Substitutions in a minibinder against a Sphingomonadales peptidase A2 domain-containing protein

The target was a peptidase A2 domain-containing protein from Sphingomonadales, possibly represented by a single domain.

Target sequence: MLVQRCALDQHRLVIPVSVSKPSFDSGTFMGHFSQERHRALVDTGAQRTVVSRTVIAEQNLFRTGHMEFSGLHGPQTHSRYLAAIGIWAHRVDSNAASASLAGTELSIFAIETPFEVVDMDDNLNFDLILGFDVLKQFSFKFDHQDKEFEMVVKP

Starting sequence of the 90-residue minibinder: MKKKNKYKLKFKKSAGMSPEEAEKIAEKIVEKYGEGFYAEIDFFKQKSGKLNAIIQFEVEGDGKPEDNFAFLVQADTLEEFLKKLEELLK

This is the structural model for those sequences.
Amino acid sequence: MLVQRCALDQHRLVIPVSVSKPSFDSGTFMGHFSQERHRALVDTGAQRTVVSRTVIAEQNLFRTGHMEFSGLHGPQTHSRYLAAIGIWAHRVDSNAASASLAGTELSIFAIETPFEVVDMDDNLNFDLILGFDVLKQFSFKFDHQDKEFEMVVKP
Amino acid sequence: MKKKNKYKLKFKKSAGMSPEEAEKIAEKIVEKYGEGFYAEIDFFKQKSGKLNAIIQFEVEGDGKPEDNFAFLVQADTLEEFLKKLEELLK
Repeated sequence: MLVQRCALDQHRLVIPVSVSKPSFDSGTFMGHFSQERHRALVDTGAQRTVVSRTVIAEQNLFRTGHMEFSGLHGPQTHSRYLAAIGIWAHRVDSNAASASLAGTELSIFAIETPFEVVDMDDNLNFDLILGFDVLKQFSFKFDHQDKEFEMVVKP
Repeated sequence: MKKKNKYKLKFKKSAGMSPEEAEKIAEKIVEKYGEGFYAEIDFFKQKSGKLNAIIQFEVEGDGKPEDNFAFLVQADTLEEFLKKLEELLK
């Protein structure tokens, strides 16, 4: 079982993710994720995932969108890219799903679909915004009394 | 209308489907669009059965070899997939 938990004290839900160009190595879909972990803001109010321009350039993501395929309207410039997204989460025993995460190591969960992401300017607080397009893959819980956010990345 | 319409279709890789299933998809794409354009297509089928393709058009000539361009086509059925591909190629 892979889970990510955050304390709610900071009013921002930031989790570690990796981004890469989509790949089908080893006969399965996955990215070649670098060791670099990016700060991803969890935002269920965003319909589309957004990635900073620095991360896009570092990972050399495919630009996607309207090239000159329509011809009659000229080229359209869309700041959209194709990305593979991996979420770093703690491996826990299913019997200990409510147990402390202290001392557990992070493992990456590669999401089995690529995403069309939008670029954004770099900022000091996060490198990505995970939108509903990604987040709808997972189950999560907000517990105000326990001051905890939990996301089950893999049951 | 496309500029440089001298592409050839080339399948690179498939995952999550049998080689026979991938060949049937390839045959339908070639039958519909013929030999007149070139794209490298990576197919994969999710555990849910959803079809995915990452499609890279190679443009003959000098212009954009450094531009990383690819398109994603996702569909639940082959018929839907081919319809979306047709729209992309317009």

All structures and binding outcomes described here were computed, and none was measured experimentally.

The first design carried the binder substitution Lys3→Leu, and predicted affinity fell. Lys3 lay in a loop with no persistent contact with the target, yet the leucine variant could not be placed reliably. The contacts did not explain this, and the starting design remained the incumbent, the best so far.

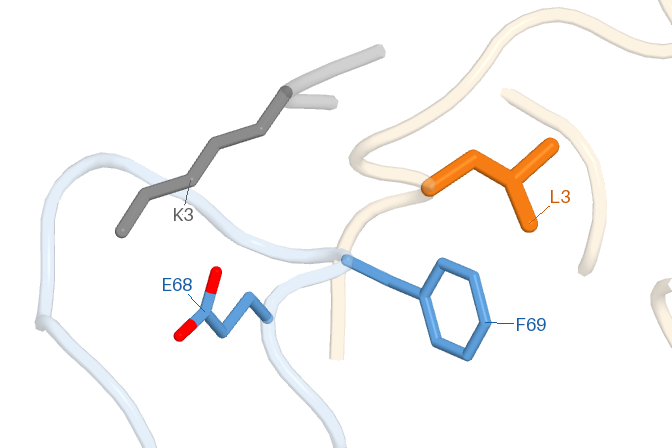
Lys3→Leu, overlaid on the earlier pose near target Glu68 and Phe69, with the old side chain gray, the new one orange and target residues blue. In every panel, a dashed line is a polar contact in that particular model; the text counts only contacts that most of the models share.

With Asn68→Asp, in a binder loop, predicted affinity fell. Asn68 had hydrogen-bonded to target Lys21 and Asn60, rested against Phe62 and paired its backbone with Arg63. The variant had no dependable binding geometry. Aspartate is similar in shape but adds a charge and lacks the amide hydrogen-bond donor, either of which may have upset this network.

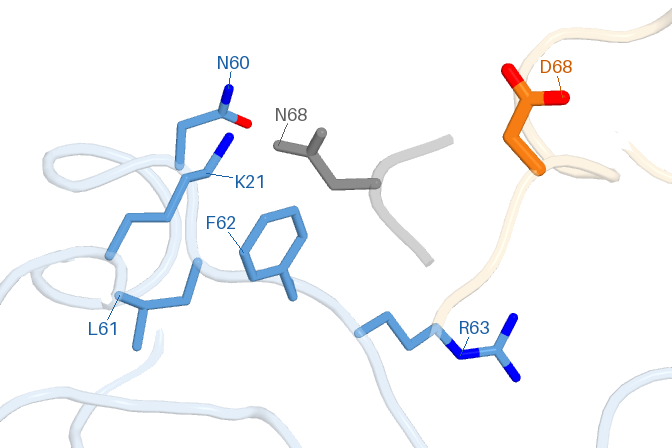
Asn68→Asp, overlaid on the earlier pose beside target Lys21, Asn60, Phe62 and Arg63.

Lys12→Gln, in the binder's first strand, raised predicted affinity sharply. Lys12 had made no lasting contact, whereas Gln12 lay against target Phe24, and the binder shifted. Binder Lys10 gained a hydrogen bond to the Phe24 backbone and binder Gln46 one to target Thr113, while binder Asn68 lost its bonds to target Lys21 and the backbones of Asn60 and Arg63. A neutral amide may have suited the aromatic surface better than a charged amine, although the gain could also have come from the repositioning. This design became the incumbent.

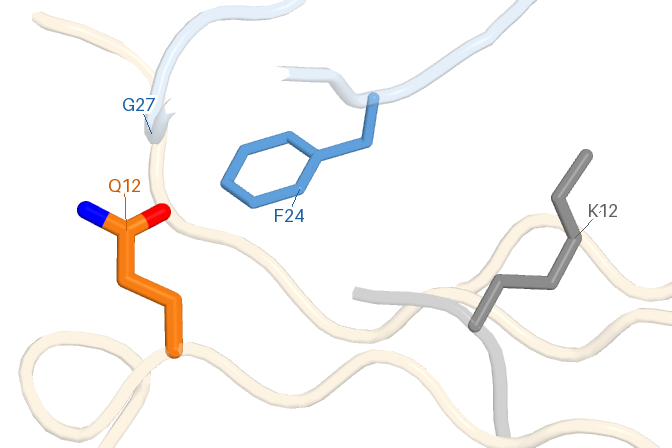
Lys12→Gln near target Phe24 and Gly27, with the old binder overlaid on the new pose.

Phe44→Tyr, in the second strand, left predicted affinity essentially unchanged. Either ring contacted target Phe24 and Phe29, suggesting that the hydroxyl added little to the aromatic packing. The incumbent kept Phe44.

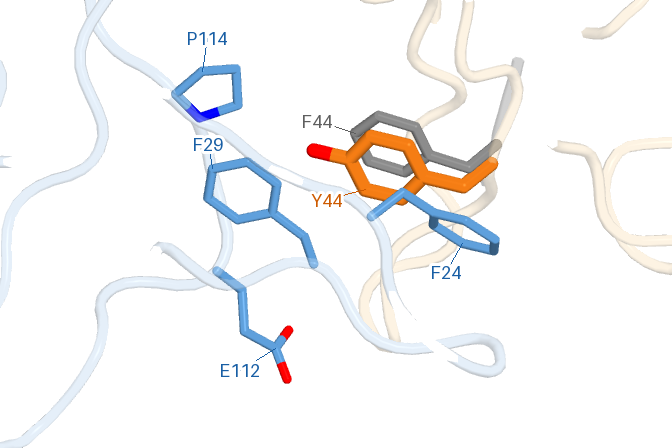
Phe44→Tyr among target Phe24, Phe29, Glu112 and Pro114.

Combining Phe57→Lys, Glu58→Gln, Glu66→Gly and Leu72→Tyr lowered predicted affinity greatly. Before and after, binder position 57 grazed target Phe62, position 58 leaned on it, and position 66 skimmed target Arg63. In the fourth strand, Tyr72 kept the leucine's contacts with target Leu82 and Pro114 and added a hydrogen bond to Thr113. However, binder Gln46 lost its own bond to Thr113, and binder Ile54 left target Pro22. The tyrosine may have competed with the glutamine, but its effect was not isolated.

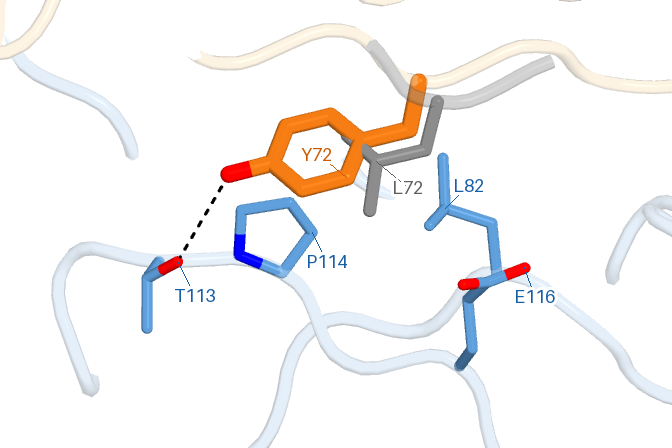
Leu72→Tyr with target Leu82, Thr113, Pro114 and Glu116.

The next design joined Lys10→Arg, Asp42→Tyr, Ile54→Val and Gln56→Met, and predicted affinity rose. Tyr42 offered target Phe24 an aromatic partner in place of a carboxylate. In the third strand, Val54 retained target Pro22 and Pro114 but no longer reached Phe29, while Met56 gave up a hydrogen bond to the Pro22 backbone and touched target Leu82 as well as Phe62. Arg10 lost the lysine's bond to the Phe24 backbone, but binder Gln12 gained one to the backbone of target Gly27, and binder Asn52 met Pro114. A better match to this nonpolar surface plausibly explained the rise, though no single substitution could be credited. All four passed into the new incumbent.

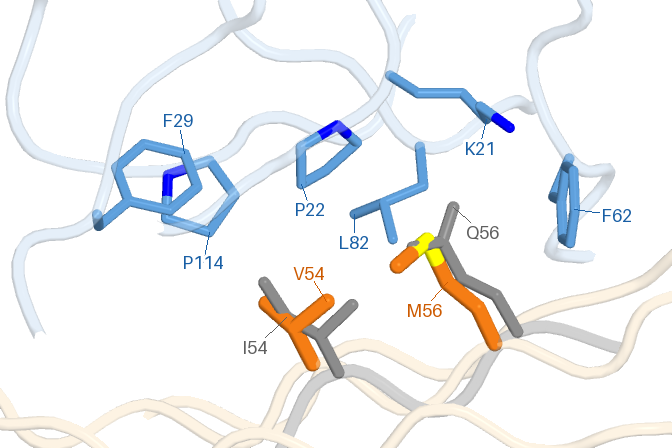
Ile54→Val and Gln56→Met facing target Pro22, Phe29, Phe62, Leu82 and Pro114.

Tyr42→Gly, Val54→Pro, Met56→Leu and Leu72→Tyr together produced a steep fall in predicted affinity. Gly42 scarcely reached target Phe24, and Pro54 exchanged target Pro22 and Pro114 for Phe24. Leu56 gained Pro22 and Phe24 but lost target Leu82, while Tyr72 again bonded to target Thr113. Glycine and proline both tend to destabilize strands, so a weaker sheet may have compounded the lost packing.

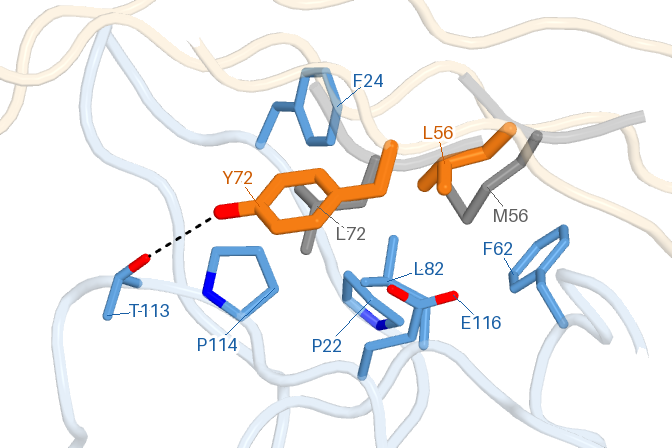
Met56→Leu and Leu72→Tyr with target Pro22, Phe24, Phe62, Leu82, Thr113 and Pro114.

After Glu58→Lys, in the third strand, predicted affinity held about level. Both side chains lay against target Phe62, so the contact probably depended more on their aliphatic stems than on their charge. Glu58 was retained.

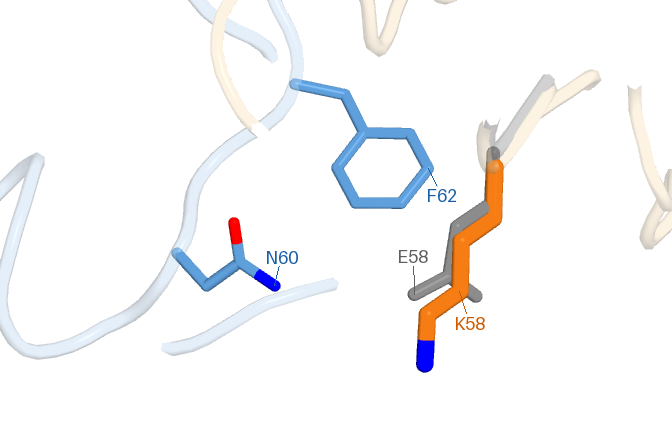
Glu58→Lys beside target Asn60 and Phe62.

With Phe44→Trp, Val54→His, Met56→Trp and Glu58→Ile, predicted affinity dropped markedly. Trp44 kept target Phe24 and Phe29 but lost Pro114. His54 traded target Pro22 for Phe29, Trp56 picked up Pro22, and Ile58 stayed on target Phe62. Elsewhere, binder Lys47, Asn52 and Ala70 lost their packing against target Glu112, Pro114 and Leu82, respectively, although Ala70 gained a backbone bond to target Gly65. The added bulk may have kept the sheet from seating evenly.

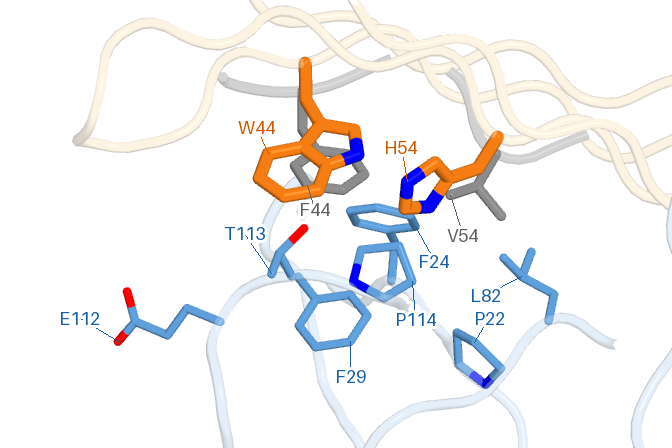
Phe44→Trp and Val54→His near target Pro22, Phe24, Phe29 and Pro114.

A design bearing Tyr42→His, Phe44→Val, Phe69→Arg and Ala70→Thr fell far below the incumbent in predicted affinity. In the incumbent, Tyr42 and Phe44 had covered target Phe24, Phe69 had been peripheral, and Ala70 had touched target Leu82 while pairing with the Arg63 backbone. The variant's placement was too uncertain to assign contacts. Reduced aromatic cover and crowding at position 70 were both possible causes.

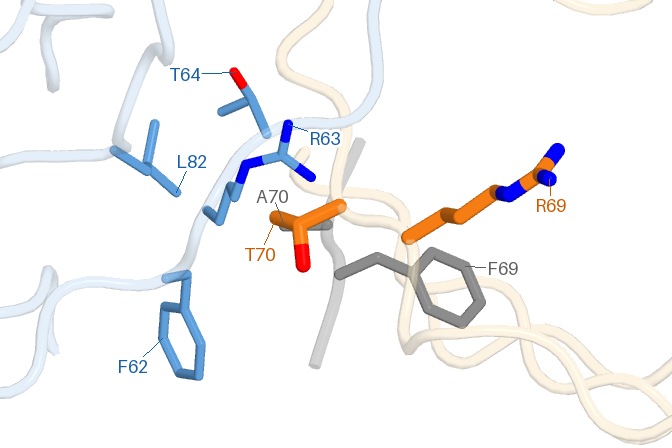
Ala70→Thr and Phe69→Arg with target Phe62, Arg63, Thr64 and Leu82.

Asn68→Phe lowered predicted affinity. The new loop residue kept target Phe62, reached Asn60 and restored a backbone hydrogen bond with Arg63. Meanwhile, binder Glu66 lost its backbone bond to Arg63, and binder Val54 moved from target Pro22 to Phe24. The local gains appeared to come at the expense of fit elsewhere.

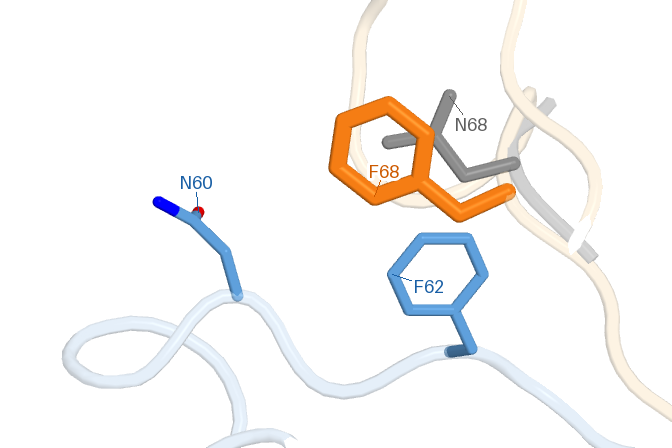
Asn68→Phe beside target Asn60 and Phe62.

When Tyr42→Ile, Gln46→Tyr, Ala70→Tyr and Gln74→Trp were introduced together, predicted affinity fell sharply. No trustworthy bound arrangement emerged. The design had removed the ring that position 42 presented to target Phe24, replaced the glutamines that hydrogen-bonded to target Thr113, and put a large ring where the binder backbone met target Arg63. Any of these might have contributed.

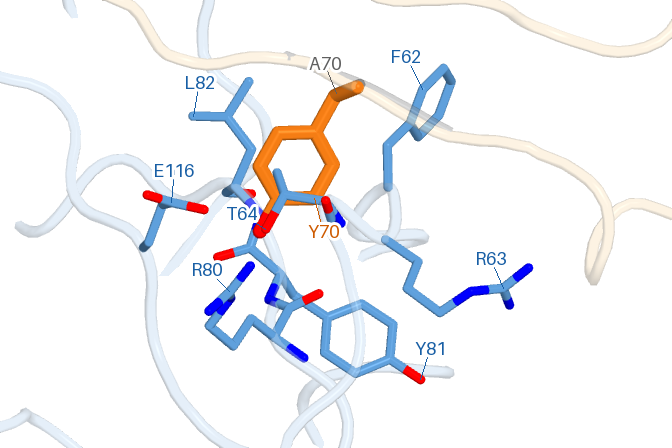
Ala70→Tyr, overlaid on the earlier pose near target Phe62, Arg63, Thr64 and Leu82.

Met56→Val, Phe57→Gln, Glu66→Asp and Phe69→Ile brought a large fall in predicted affinity. Met56 had spanned target Phe62 and Leu82, Glu66 had bonded to target Arg63 through its backbone, and the binder's Phe57 and Phe69 had only brushed the target. The new complex could not be modelled with confidence. Valine may have been too short for that span, or the phenylalanines may have supported the binder's own fold.

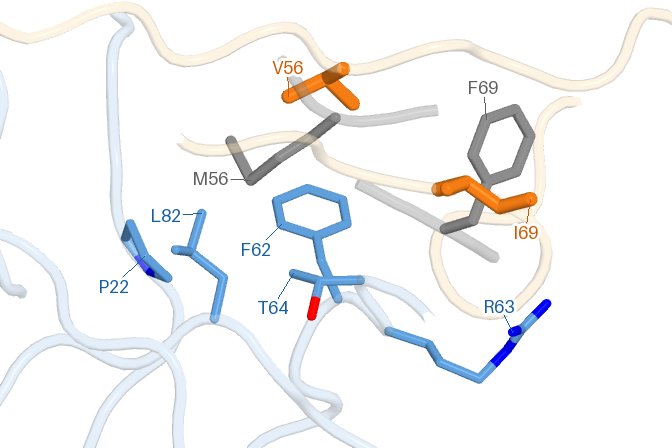
Met56→Val and Phe69→Ile with target Pro22, Phe62, Arg63, Thr64 and Leu82.

Ala70→Ile, in the fourth strand, reduced predicted affinity substantially. Ile70 kept the alanine's contacts with target Arg63 and Leu82, and added Phe62, Thr64 and a backbone bond with Gly65. The binder shifted, however: its Lys47 lost a salt bridge and packing with target Glu112, and its Asn52 left target Pro114. A branched side chain so close to the target may have levered the opposite edge of the interface away. A need for a small residue would also fit the earlier designs containing Thr70 or Tyr70.

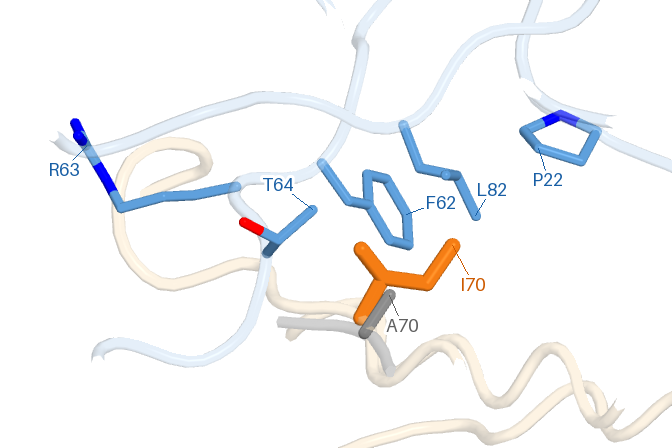
Ala70→Ile among target Pro22, Phe62, Arg63, Thr64 and Leu82.

For Gln12→Val, Tyr42→Phe, Asp67→Gly and Leu72→Phe, predicted affinity fell steeply. Val12 could not reproduce the glutamine's hydrogen bond to target Gly27. Phe42 still met target Phe24, Phe72 still met target Leu82, Pro114 and Glu116, and loop position 67 remained unengaged. Binder Asn52 and Val54 both lost Pro114, and Val54 also traded target Pro22 for Phe24. The missing hydrogen bond or displacement by the larger Phe72 could have been responsible.

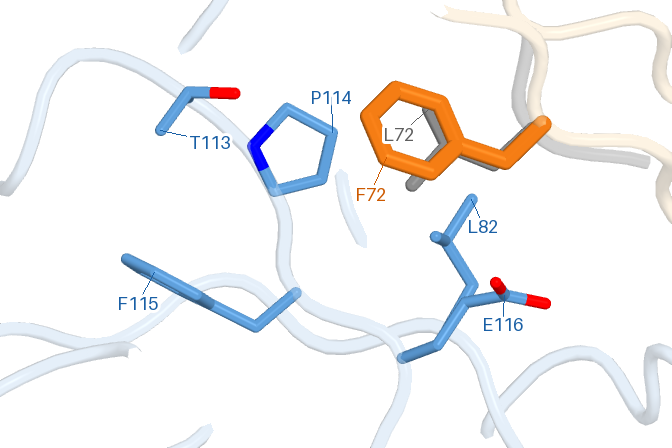
Leu72→Phe with target Leu82, Thr113, Pro114, Phe115 and Glu116.

The combination of Phe44→Met, Gln46→Lys, Val54→Met and Leu72→Phe lowered predicted affinity considerably. Met54 spread across target Pro22, Phe24, Phe29, Leu82 and Pro114, and Phe72 preserved the leucine's partners. Met44, however, lost Pro114, and Lys46 kept a hydrogen bond to target Thr113 without the glutamine's packing. Binder Lys47, Asn52 and Ala70 also lost packing contacts. As before, extra central bulk seemed to loosen the surrounding interface.

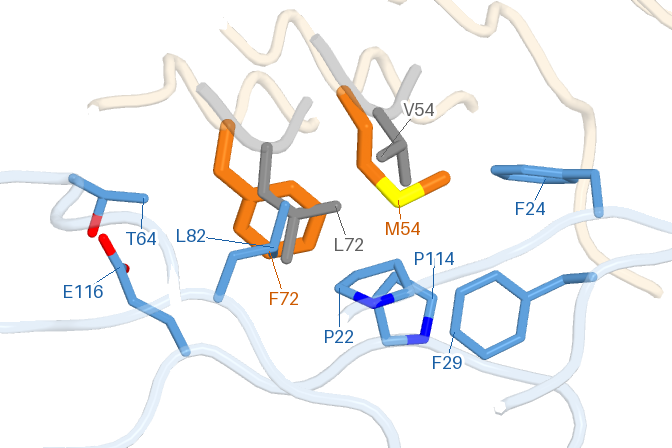
Val54→Met and Leu72→Phe facing target Pro22, Phe24, Phe29, Leu82, Pro114 and Glu116.

With Tyr42→Trp, Lys47→Tyr, Met56→Tyr and Asn68→Trp, predicted affinity fell by a wide margin. Trp42 and Trp68 retained target Phe24 and Phe62, respectively. Tyr47 contacted target Glu112 but could not form the lysine's salt bridge. Tyr56 gained a hydrogen bond to the backbone of target Pro22, while binder Val54 lost Pro22 and, along with binder Asn52, target Pro114. Lost charge pairing and crowding were plausible causes that could not be separated.

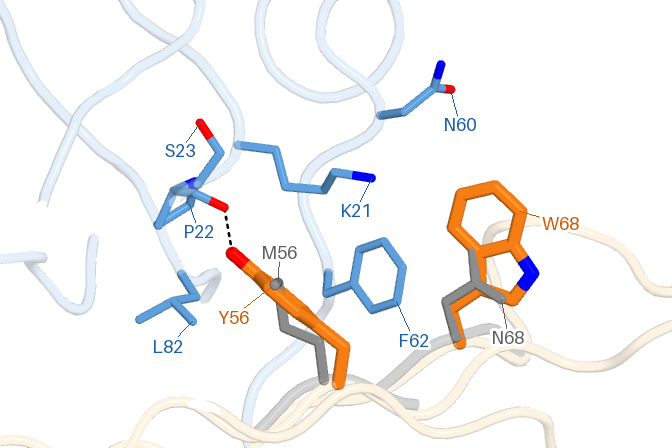
Met56→Tyr and Asn68→Trp near target Pro22, Asn60, Phe62 and Leu82.

The best design overall was therefore the incumbent carrying Lys12→Gln together with Lys10→Arg, Asp42→Tyr, Ile54→Val and Gln56→Met. Its predicted affinity was far above that of the starting design, and its interface was modelled with confidence.

Final sequence: MKKKNKYKLRFQKSAGMSPEEAEKIAEKIVEKYGEGFYAEIYFFKQKSGKLNAVIMFEVEGDGKPEDNFAFLVQADTLEEFLKKLEELLK

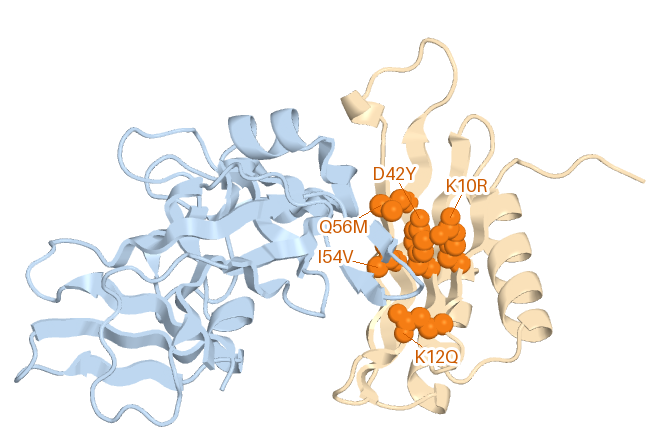
The whole final complex, with the target pale blue, the binder pale orange and the side chains that differ from the start as orange spheres.

Taken together, the predictions favored a binder sheet that covered the target's nonpolar surface without overfilling it. Aromatic residues at binder positions 42 and 44 engaged target Phe24, with position 44 also reaching Phe29 and accepting phenylalanine or tyrosine. Aliphatic Val54, Met56 and Leu72 covered target Pro22, Phe62, Leu82 and Pro114, and a small Ala70 accompanied backbone pairing with target Arg63. Around this center the favored residues were polar: Gln12, the only substitution to raise predicted affinity on its own, beside target Gly27; Gln46 and Gln74 bonded to target Thr113; Lys47 paired with target Glu112; and Asn52 and Asn68 against target Pro114 and Phe62, respectively. Binder position 58 tolerated either charge.

The predictions disfavored isoleucine at binder position 70, aspartate or phenylalanine at 68 and, for no evident reason, leucine at 3. Aromatic residues at 54, 56 or 72, and glycine or proline at strand positions 42 and 54, also appeared unfavorable, although these were tested only in combinations. Larger side chains often gained contacts locally while the edge of the binder lost its hold on target Glu112 or Pro114, so the predictions favored preserving the fit across the whole sheet over adding contacts at one position.